Q: What surface does this minibinder cover on its target, a DUF3833 family protein?

The target sequence is: MSGLKSALFGLSVGLFSSVGAATAADFTFEDYFVGKTVAEGHFAAINGVSRKFTVDLTGKWDGHVLTLREDFRFEDGTRDRKTWRFIKTGPTTYSGTREDVVGNALVRLSGDTARFNYLVYLSPETQSNKVRFYDKMVLKPDGTVLNTAWVTKFGFPVAKTTVSFHKAGHAAKVKAQKHLGIAK

The 90-residue starting binder is: DDDFDDDDDDDFGFSKKDFKNLTKKLFKLLFGGYSDLFDDFDMDDEMIEHTYQELEDAGLLPLVEKVLGPKKFAKFEANMRKFLKKRALQ

Here is the predicted structure of the unmutated complex.
């Protein structure tokens, strides 16, 4: 697998998870992502790569740590699995780790929005080949979460990822697929 | 001929807007054209800090100087050092 393709699988939805009930201004990971969540996403890179994918997410909360498994399925049939661990470090903060993330990602919540960034190895074989993700998640009134992420290399934006999350079986899944422009 | 807009006074006008414009210029030079995929790319303070550090660690600051010229590069570096110093106090 080429390093860029591996990076796309490992990087495009290495996101996070929480909050079960859609309330204005209240977004926490443990409330949204406990249980089953489904996402649809689109990755677009400067080299012309444009790929759609889905994610099945399984979240477990033990009162302190959210363990969030992400099962990726890409349009070309490729699959991947990543698991975030988010340790709640304060009322509005988490420290997150994932298999391909360098160190820890500090997550900061503000109202309906979560922001964090993290450095990711594009390949386990090449320690110097890293990109940084800048994630912004917004909990919307209809109970969906819209995540946009800029992927940078040495400060240059090299890709953009847009992902829409919804709880399994939620009618907003249909809305996210059709009306929010997630397909691009 | 590629003057940055200097209406931000944080350190003699090398602002977040100026840094964004620099990023667009470098993008055009390195990749042969600007993609509208990145029209809404917006840098915050944390992105700027990481970008500077990563450029320095990768030895790419000479490229930035080539793009800006020595005078504007000196303003860029002065602003970044002040900016990083401000972040370290938080």
């Amino acid at each position: 697998m080429s390093g860029l393709k591996s990076a796309l699988f490992g990087l495009s939805v290495g996101l996070f998870s929480s909050v079960g009930a859609a309330t204005a201004a209240d977004f926490t990971f443990e409330d949204y992502f406990v249980g089953k969540t489904v996402a649809e996403g689109h990755f677009a890179a400067i080299n012309g790569v444009s790929r759609k994918f889905t994610v099945d997410l399984t979240g477990k909360w033990d009162g302190h740590v959210l363990t969030l498994r992400e099962d990726f399925r890409f349009e070309d049939g490729t699959r991947d699995r990543k698991t975030w661990r988010f340790i709640k470090t304060g009322p509005t903060t988490y420290s997150g780790t994932r298999e391909d993330v360098v160190g820890n990602a500090l997550v900061r919540l503000s109202g309906d929005t979560a922001r964090f960034n993290y450095l990711v190895y594009l390949s386990p074989e090449t320690q110097s080949n890293k990109v940084r993700f800048y994630d912004k998640m917004v909990l919307k009134p209809d109970g969906t979460v819209l995540n946009t992420a800029w992927v940078t290399k040495f400060g240059f934006p090299v890709a953009k990822t847009t992902v829409s999350f919804h709880k399994a079986g939620h009618a907003a899944k249909v809305k996210a697929q059709k009306h929010l422009g997630i397909a691009k | 001929d590629d003057d940055f807009d200097d209406d931000d006074d944080d350190d003699f006008g090398f602002s977040k807007k100026d840094f964004k414009n620099l990023t667009k210029k470098l993008f055009k030079l390195l990749f042969g054209g600007y993609s509208d995929l990145f029209d809404d790319f917006d840098m915050d303070d944390e992105m700027i800090e990481h970008t500077y550090q990563e450029l320095e660690d990768a030895g790419l600051l000479p490229l930035v100087e080539k793009v800006l010229g020595p005078k504007k590069f000196a303003k860029f570096e002065a602003n970044m050092r002040k900016f990083l110093k401000k972040r370290a106090l938080q």

A: It covers several strands and a loop. The target's I46, W150 and the stretch from F154 to V158 form a largely hydrophobic patch, with the more polar R108, N117, R132, Y134 and K160 nearby. All structures and outcomes here are computed, and none of these binders has been made or assayed.

Q: What does F to I at position 41 of the binder do?

A: It is predicted to be tolerated, with no real change in binding. In this binder loop, isoleucine rests against the target's W150 and P157 as phenylalanine does, which suggests that a ring is not essential. Salt bridges appear from binder D42 to target R115 and K136, and from binder D44 to R115, while binder L60 leaves target F154. The starting design remains the current lead.

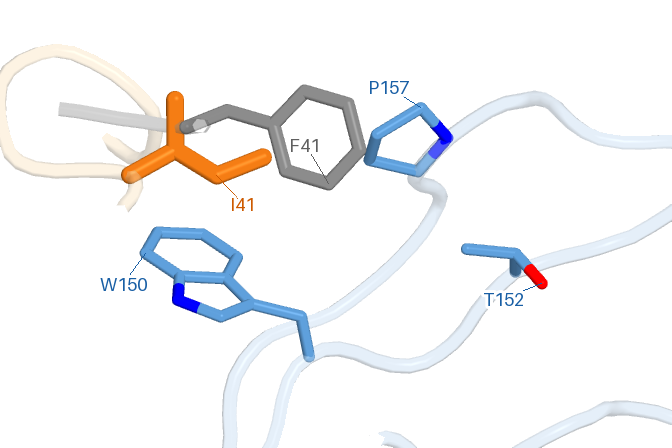
F to I at position 41, with the old side chain gray, the new one orange, and target W150, T152 and P157 blue. Only one of the repeated predictions is pictured each time, with dashes for its possible hydrogen bonds; a bond that most other predictions lack is treated as absent in the text.

Q: What about F to H at position 38 with D to I at position 40?

A: That variant is predicted to bind far worse. In the current lead, F38 lies among the target's I46, W150, P157 and V158, while D40 touches target W150 and forms a salt bridge with K160. The variant cannot be placed reliably on the target. A more polar ring in a greasy site and a missing charge are both plausible causes.

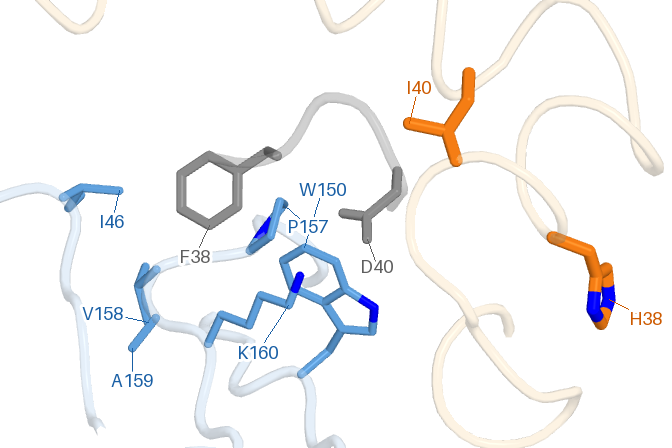
F to H at position 38 and D to I at position 40, overlaid on the earlier pose, with target I46, W150, P157, V158, A159 and K160.

Q: And F to I at position 27 with F to E at position 41?

A: By the model, this pair is less likely to bind. Binder F27 originally meets target I46, and the variant has no dependable bound arrangement to compare. Putting a charge beside the target's W150 and P157 may be costly, though the smaller residue at 27 could also contribute.

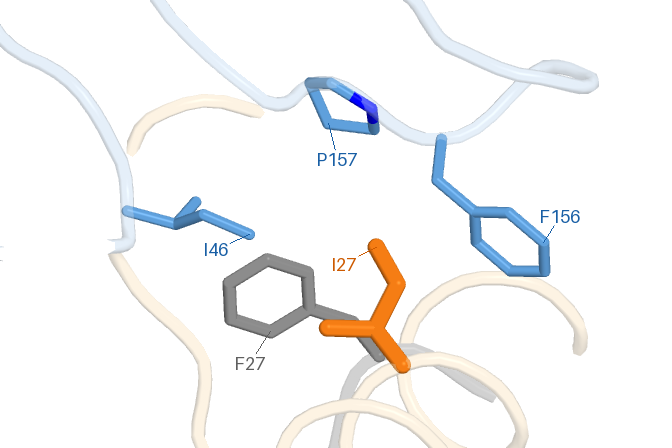
F to I at position 27, overlaid on the earlier pose, with target I46, F156 and P157.

Q: How does E to D at position 46 fare alongside L to A at position 60?

A: Predicted binding stays about the same. The shorter acid gives up a salt bridge to target R108 and a hydrogen bond to N117, and only grazes N117 and Y134. Alanine loses the leucine's contact with target F154. These interactions seem dispensable, but neither substitution is kept.

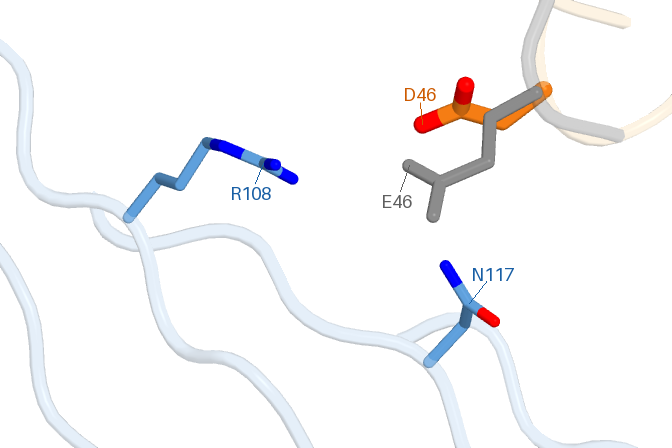
E to D at position 46, with target R108 and N117.

Q: What happens with T to M at position 23?

A: The variant is predicted to bind far better and becomes the current lead. On binder helix 2, threonine touches the target's F156 and P157, whereas methionine lies against G155 and F156. A longer, flexible, nonpolar side chain probably fits this loop more closely, since glycine leaves the backbone accessible. The gain comes even though binder F38 loses touch with target I46.

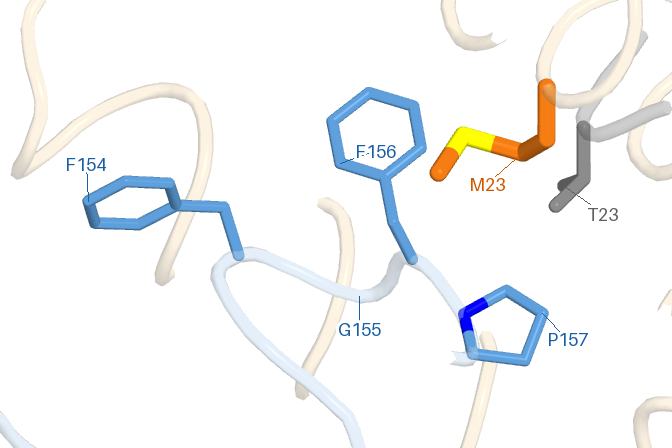
T to M at position 23, with target F154, G155, F156 and P157.

Q: From there, what about M to L at position 23 with H to D at position 50?

A: Together they are predicted to be damaging. Leucine keeps target F156 but not G155. On binder helix 4, H50 hydrogen-bonds to target N117 and leans against R132 and Y134, while aspartate holds only Y134, with a hydrogen bond. Binder E54 also loses its salt bridge to target R132, and binder A58 and L60 leave F154. Either substitution could be responsible.

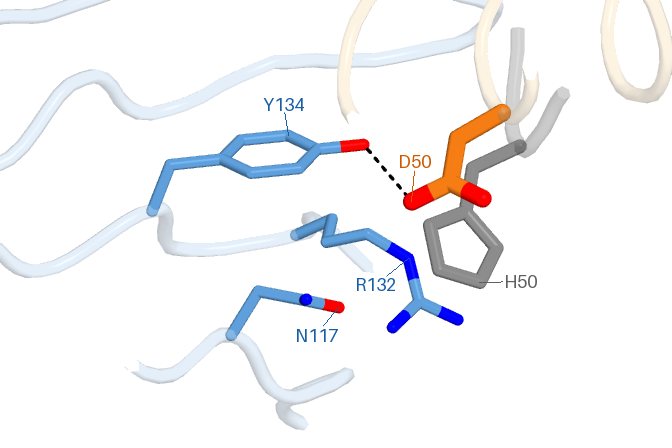
H to D at position 50, with target N117, R132 and Y134.

Q: What does L to A at position 55 do?

A: It makes the design far less likely to bind, by the model. This helix 4 leucine reaches target F156, whereas alanine makes no lasting contact, and binder E54 slips off target F154. The leucine may help support the binder's own helices around the target loop, though that is an inference.

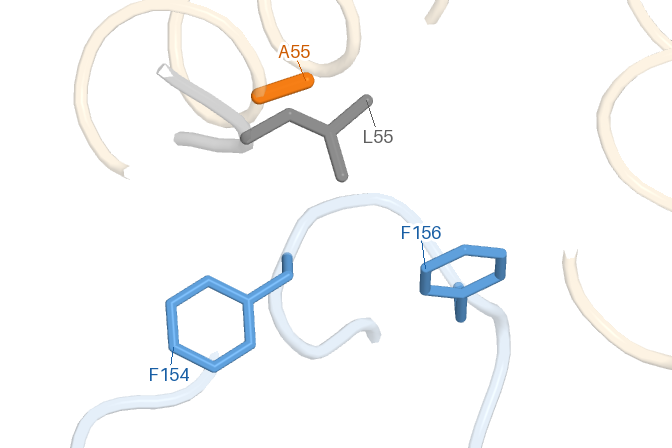
L to A at position 55, with target F154 and F156.

Q: And F to L at position 31 with H to Q at position 50?

A: This variant is predicted to bind much worse. Binder F31 only brushes target F156, and leucine brushes I46 instead. Glutamine stays against the target's R132 and Y134, trading the hydrogen bond to N117 for one to R132. Such modest shifts do not explain so large a drop, or show which substitution causes it.

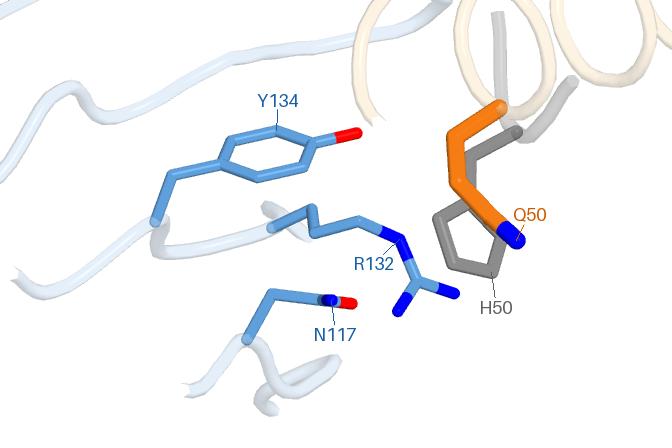
H to Q at position 50, with target N117, R132 and Y134.

Q: What comes of M to V at position 23 with L to W at position 37?

A: The pair is predicted to be tolerated, without a gain, so the current lead stands. Valine keeps target G155 and F156. On binder helix 3, L37 touches the target's I46, W150, V158 and A159, and tryptophan extends that to A45, P157 and K160. Meanwhile binder D40, H50 and L55 lose their packing against target W150, Y134 and F156, respectively, so gains and losses may cancel.

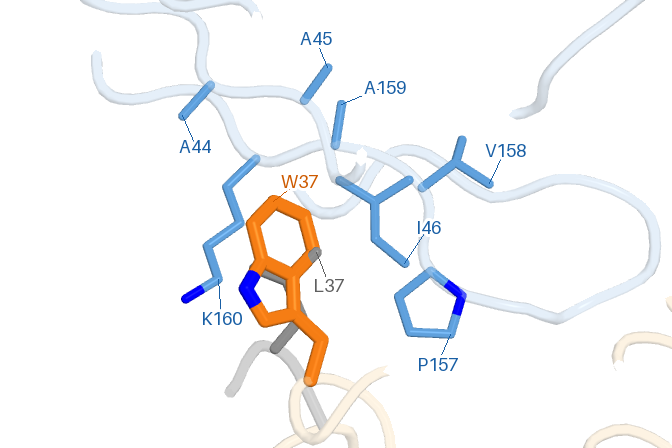
L to W at position 37, with target A44, A45, I46, P157, V158, A159 and K160.

Q: How about H to N at position 50?

A: The model finds it about as likely to bind, and it is not adopted. Asparagine preserves the hydrogen bond to target N117 and the contact with R132, and it hydrogen-bonds to Y134. A small amide apparently substitutes for the ring, even as binder E54 and L55 lose contact with target F154 and F156, respectively.

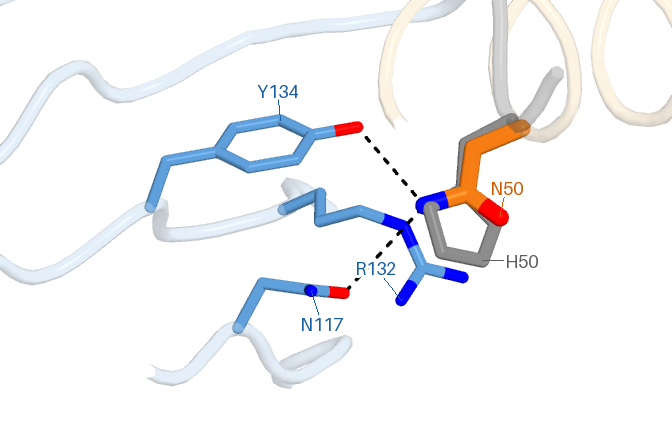
H to N at position 50, with target N117, R132 and Y134.

Q: And T to Q at position 51?

A: Predicted binding is essentially unchanged, so threonine stays. Both residues sit against target G155, and glutamine adds a hydrogen bond to its backbone. However, binder M23 leaves G155, and binder H50 exchanges its bond to target N117 and its packing against Y134 for a hydrogen bond to Y134. An added hydrogen bond need not bring a net benefit.

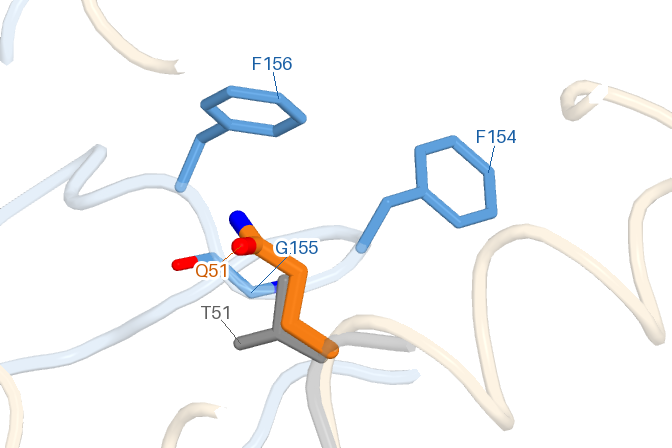
T to Q at position 51, with target F154, G155 and F156.

Q: What does F to L at position 41 do?

A: It is predicted to bind worse. In the current lead, F41 reaches the target's W150, T152 and P157, and leucine misses T152. Binder M23 also leaves target G155, and binder A58 and L60 leave F154. New contacts from binder L37, D44 and H50 to target A45, R115 and Y134, respectively, apparently do not compensate. The contrast with isoleucine may reflect side-chain shape or the different residue at binder position 23.

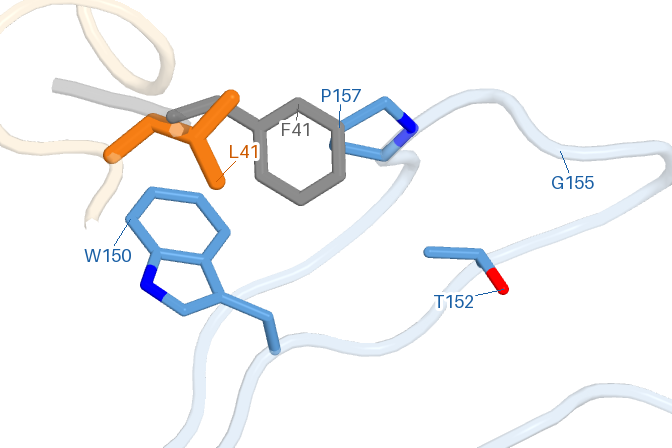
F to L at position 41, with target W150, T152, G155 and P157.

Q: What about L to A at position 26?

A: This substitution is predicted to be damaging. Alanine on helix 2 still touches target F156, but offers less nonpolar surface than leucine, and binder L55 loses that ring as well. The likely cost is a looser enclosure around F156.

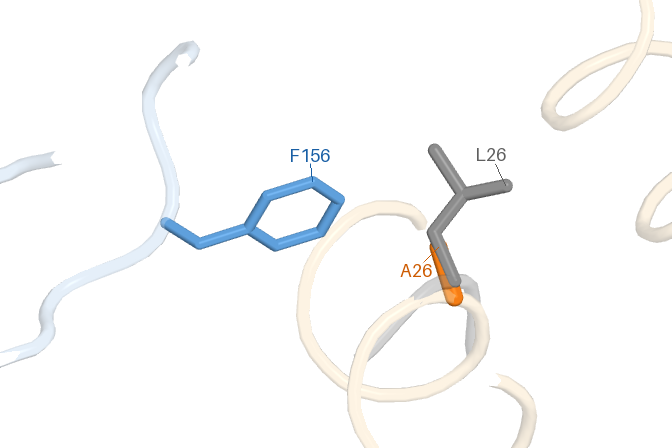
L to A at position 26, with target F156.

Q: How does S to N at position 35 fare with D to E at position 40?

A: The pair is predicted to be strongly advantageous and gives the new current lead. In a binder loop, S35 only skims target I46, whereas asparagine hydrogen-bonds to the backbone of target P157. Glutamate keeps the aspartate's contact with target W150 and makes a salt bridge to K160 that the preceding lead lacks. Extra reach may help at both positions, but their contributions cannot be separated. Binder L55 loses target F156 here too, so that contact alone probably does not explain the cost of alanine at 55.

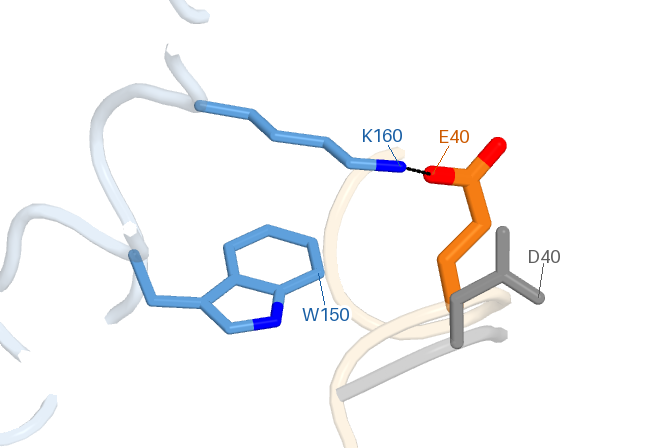
D to E at position 40, with target W150 and K160.

Q: What does H to N at position 50 do in this background?

A: It is again predicted to be tolerated, with no advantage. Asparagine retains the hydrogen bond to target N117 and the contact with R132, and replaces histidine's packing against Y134 with a hydrogen bond. The current lead keeps histidine.

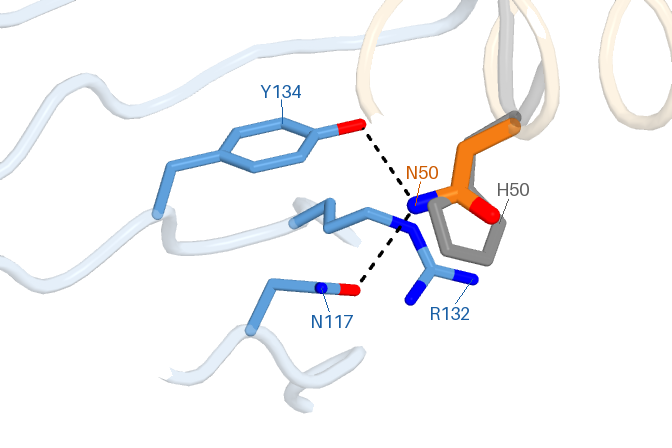
H to N at position 50, beside target N117, R132 and Y134.

Q: And H to N at position 50 together with T to S at position 51?

A: That variant is predicted to bind about as well as the current lead, and is not carried forward. Asparagine again bonds to target N117 and Y134 and touches R132. Serine, lacking threonine's methyl group, trades firm contact with target G155 for a light touch on F154 and G155, while binder F38 gains target F156. The methyl seems to matter little here.

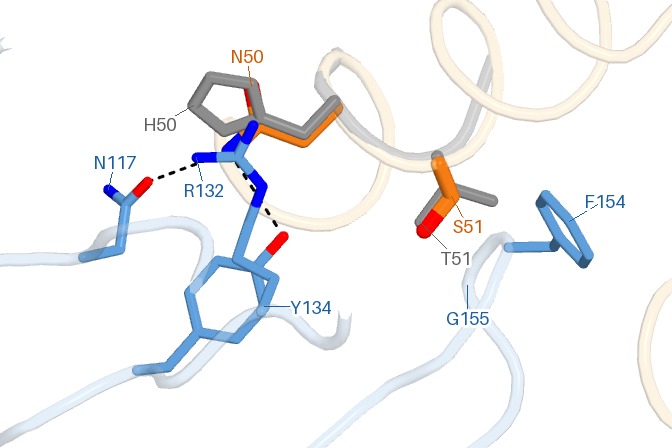
H to N at position 50 and T to S at position 51, with target N117, R132, Y134, F154 and G155.

Q: Which design comes out best overall?

A: The one carrying T to M at position 23, S to N at position 35 and D to E at position 40. It is predicted to bind far better than the start, with a confidently modelled interface.

Its sequence is: DDDFDDDDDDDFGFSKKDFKNLMKKLFKLLFGGYNDLFDEFDMDDEMIEHTYQELEDAGLLPLVEKVLGPKKFAKFEANMRKFLKKRALQ

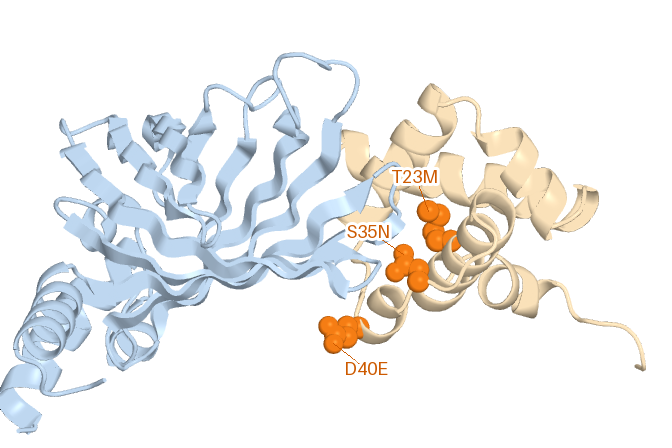
The whole final complex, with the target pale blue, the binder pale orange and the side chains that differ from the start as orange spheres.

Q: So what does this target want from a binder?

A: The predictions favor a nonpolar enclosure around target F156, built from binder M23, L26, F27, L30 and F31, with methionine preferred to threonine at 23. They also favor hydrophobic residues at binder positions 37, 38 and 41, over the target's W150 and P157 region. Beside that patch, the favored pair is asparagine at 35, bonding to the target's P157 backbone, and glutamate at 40, reaching target K160.

At binder position 50, histidine or asparagine suits the target's N117, R132 and Y134, while positions 46, 51 and 60 show some latitude. The predictions argue against shrinking binder L26 or L55 to alanine, and against leucine at 41. Histidine at 38, isoleucine at 27 or 40, glutamate at 41, leucine at 23 or 31, and aspartate or glutamine at 50 also warrant caution, although each appears only as half of a pair predicted to bind worse.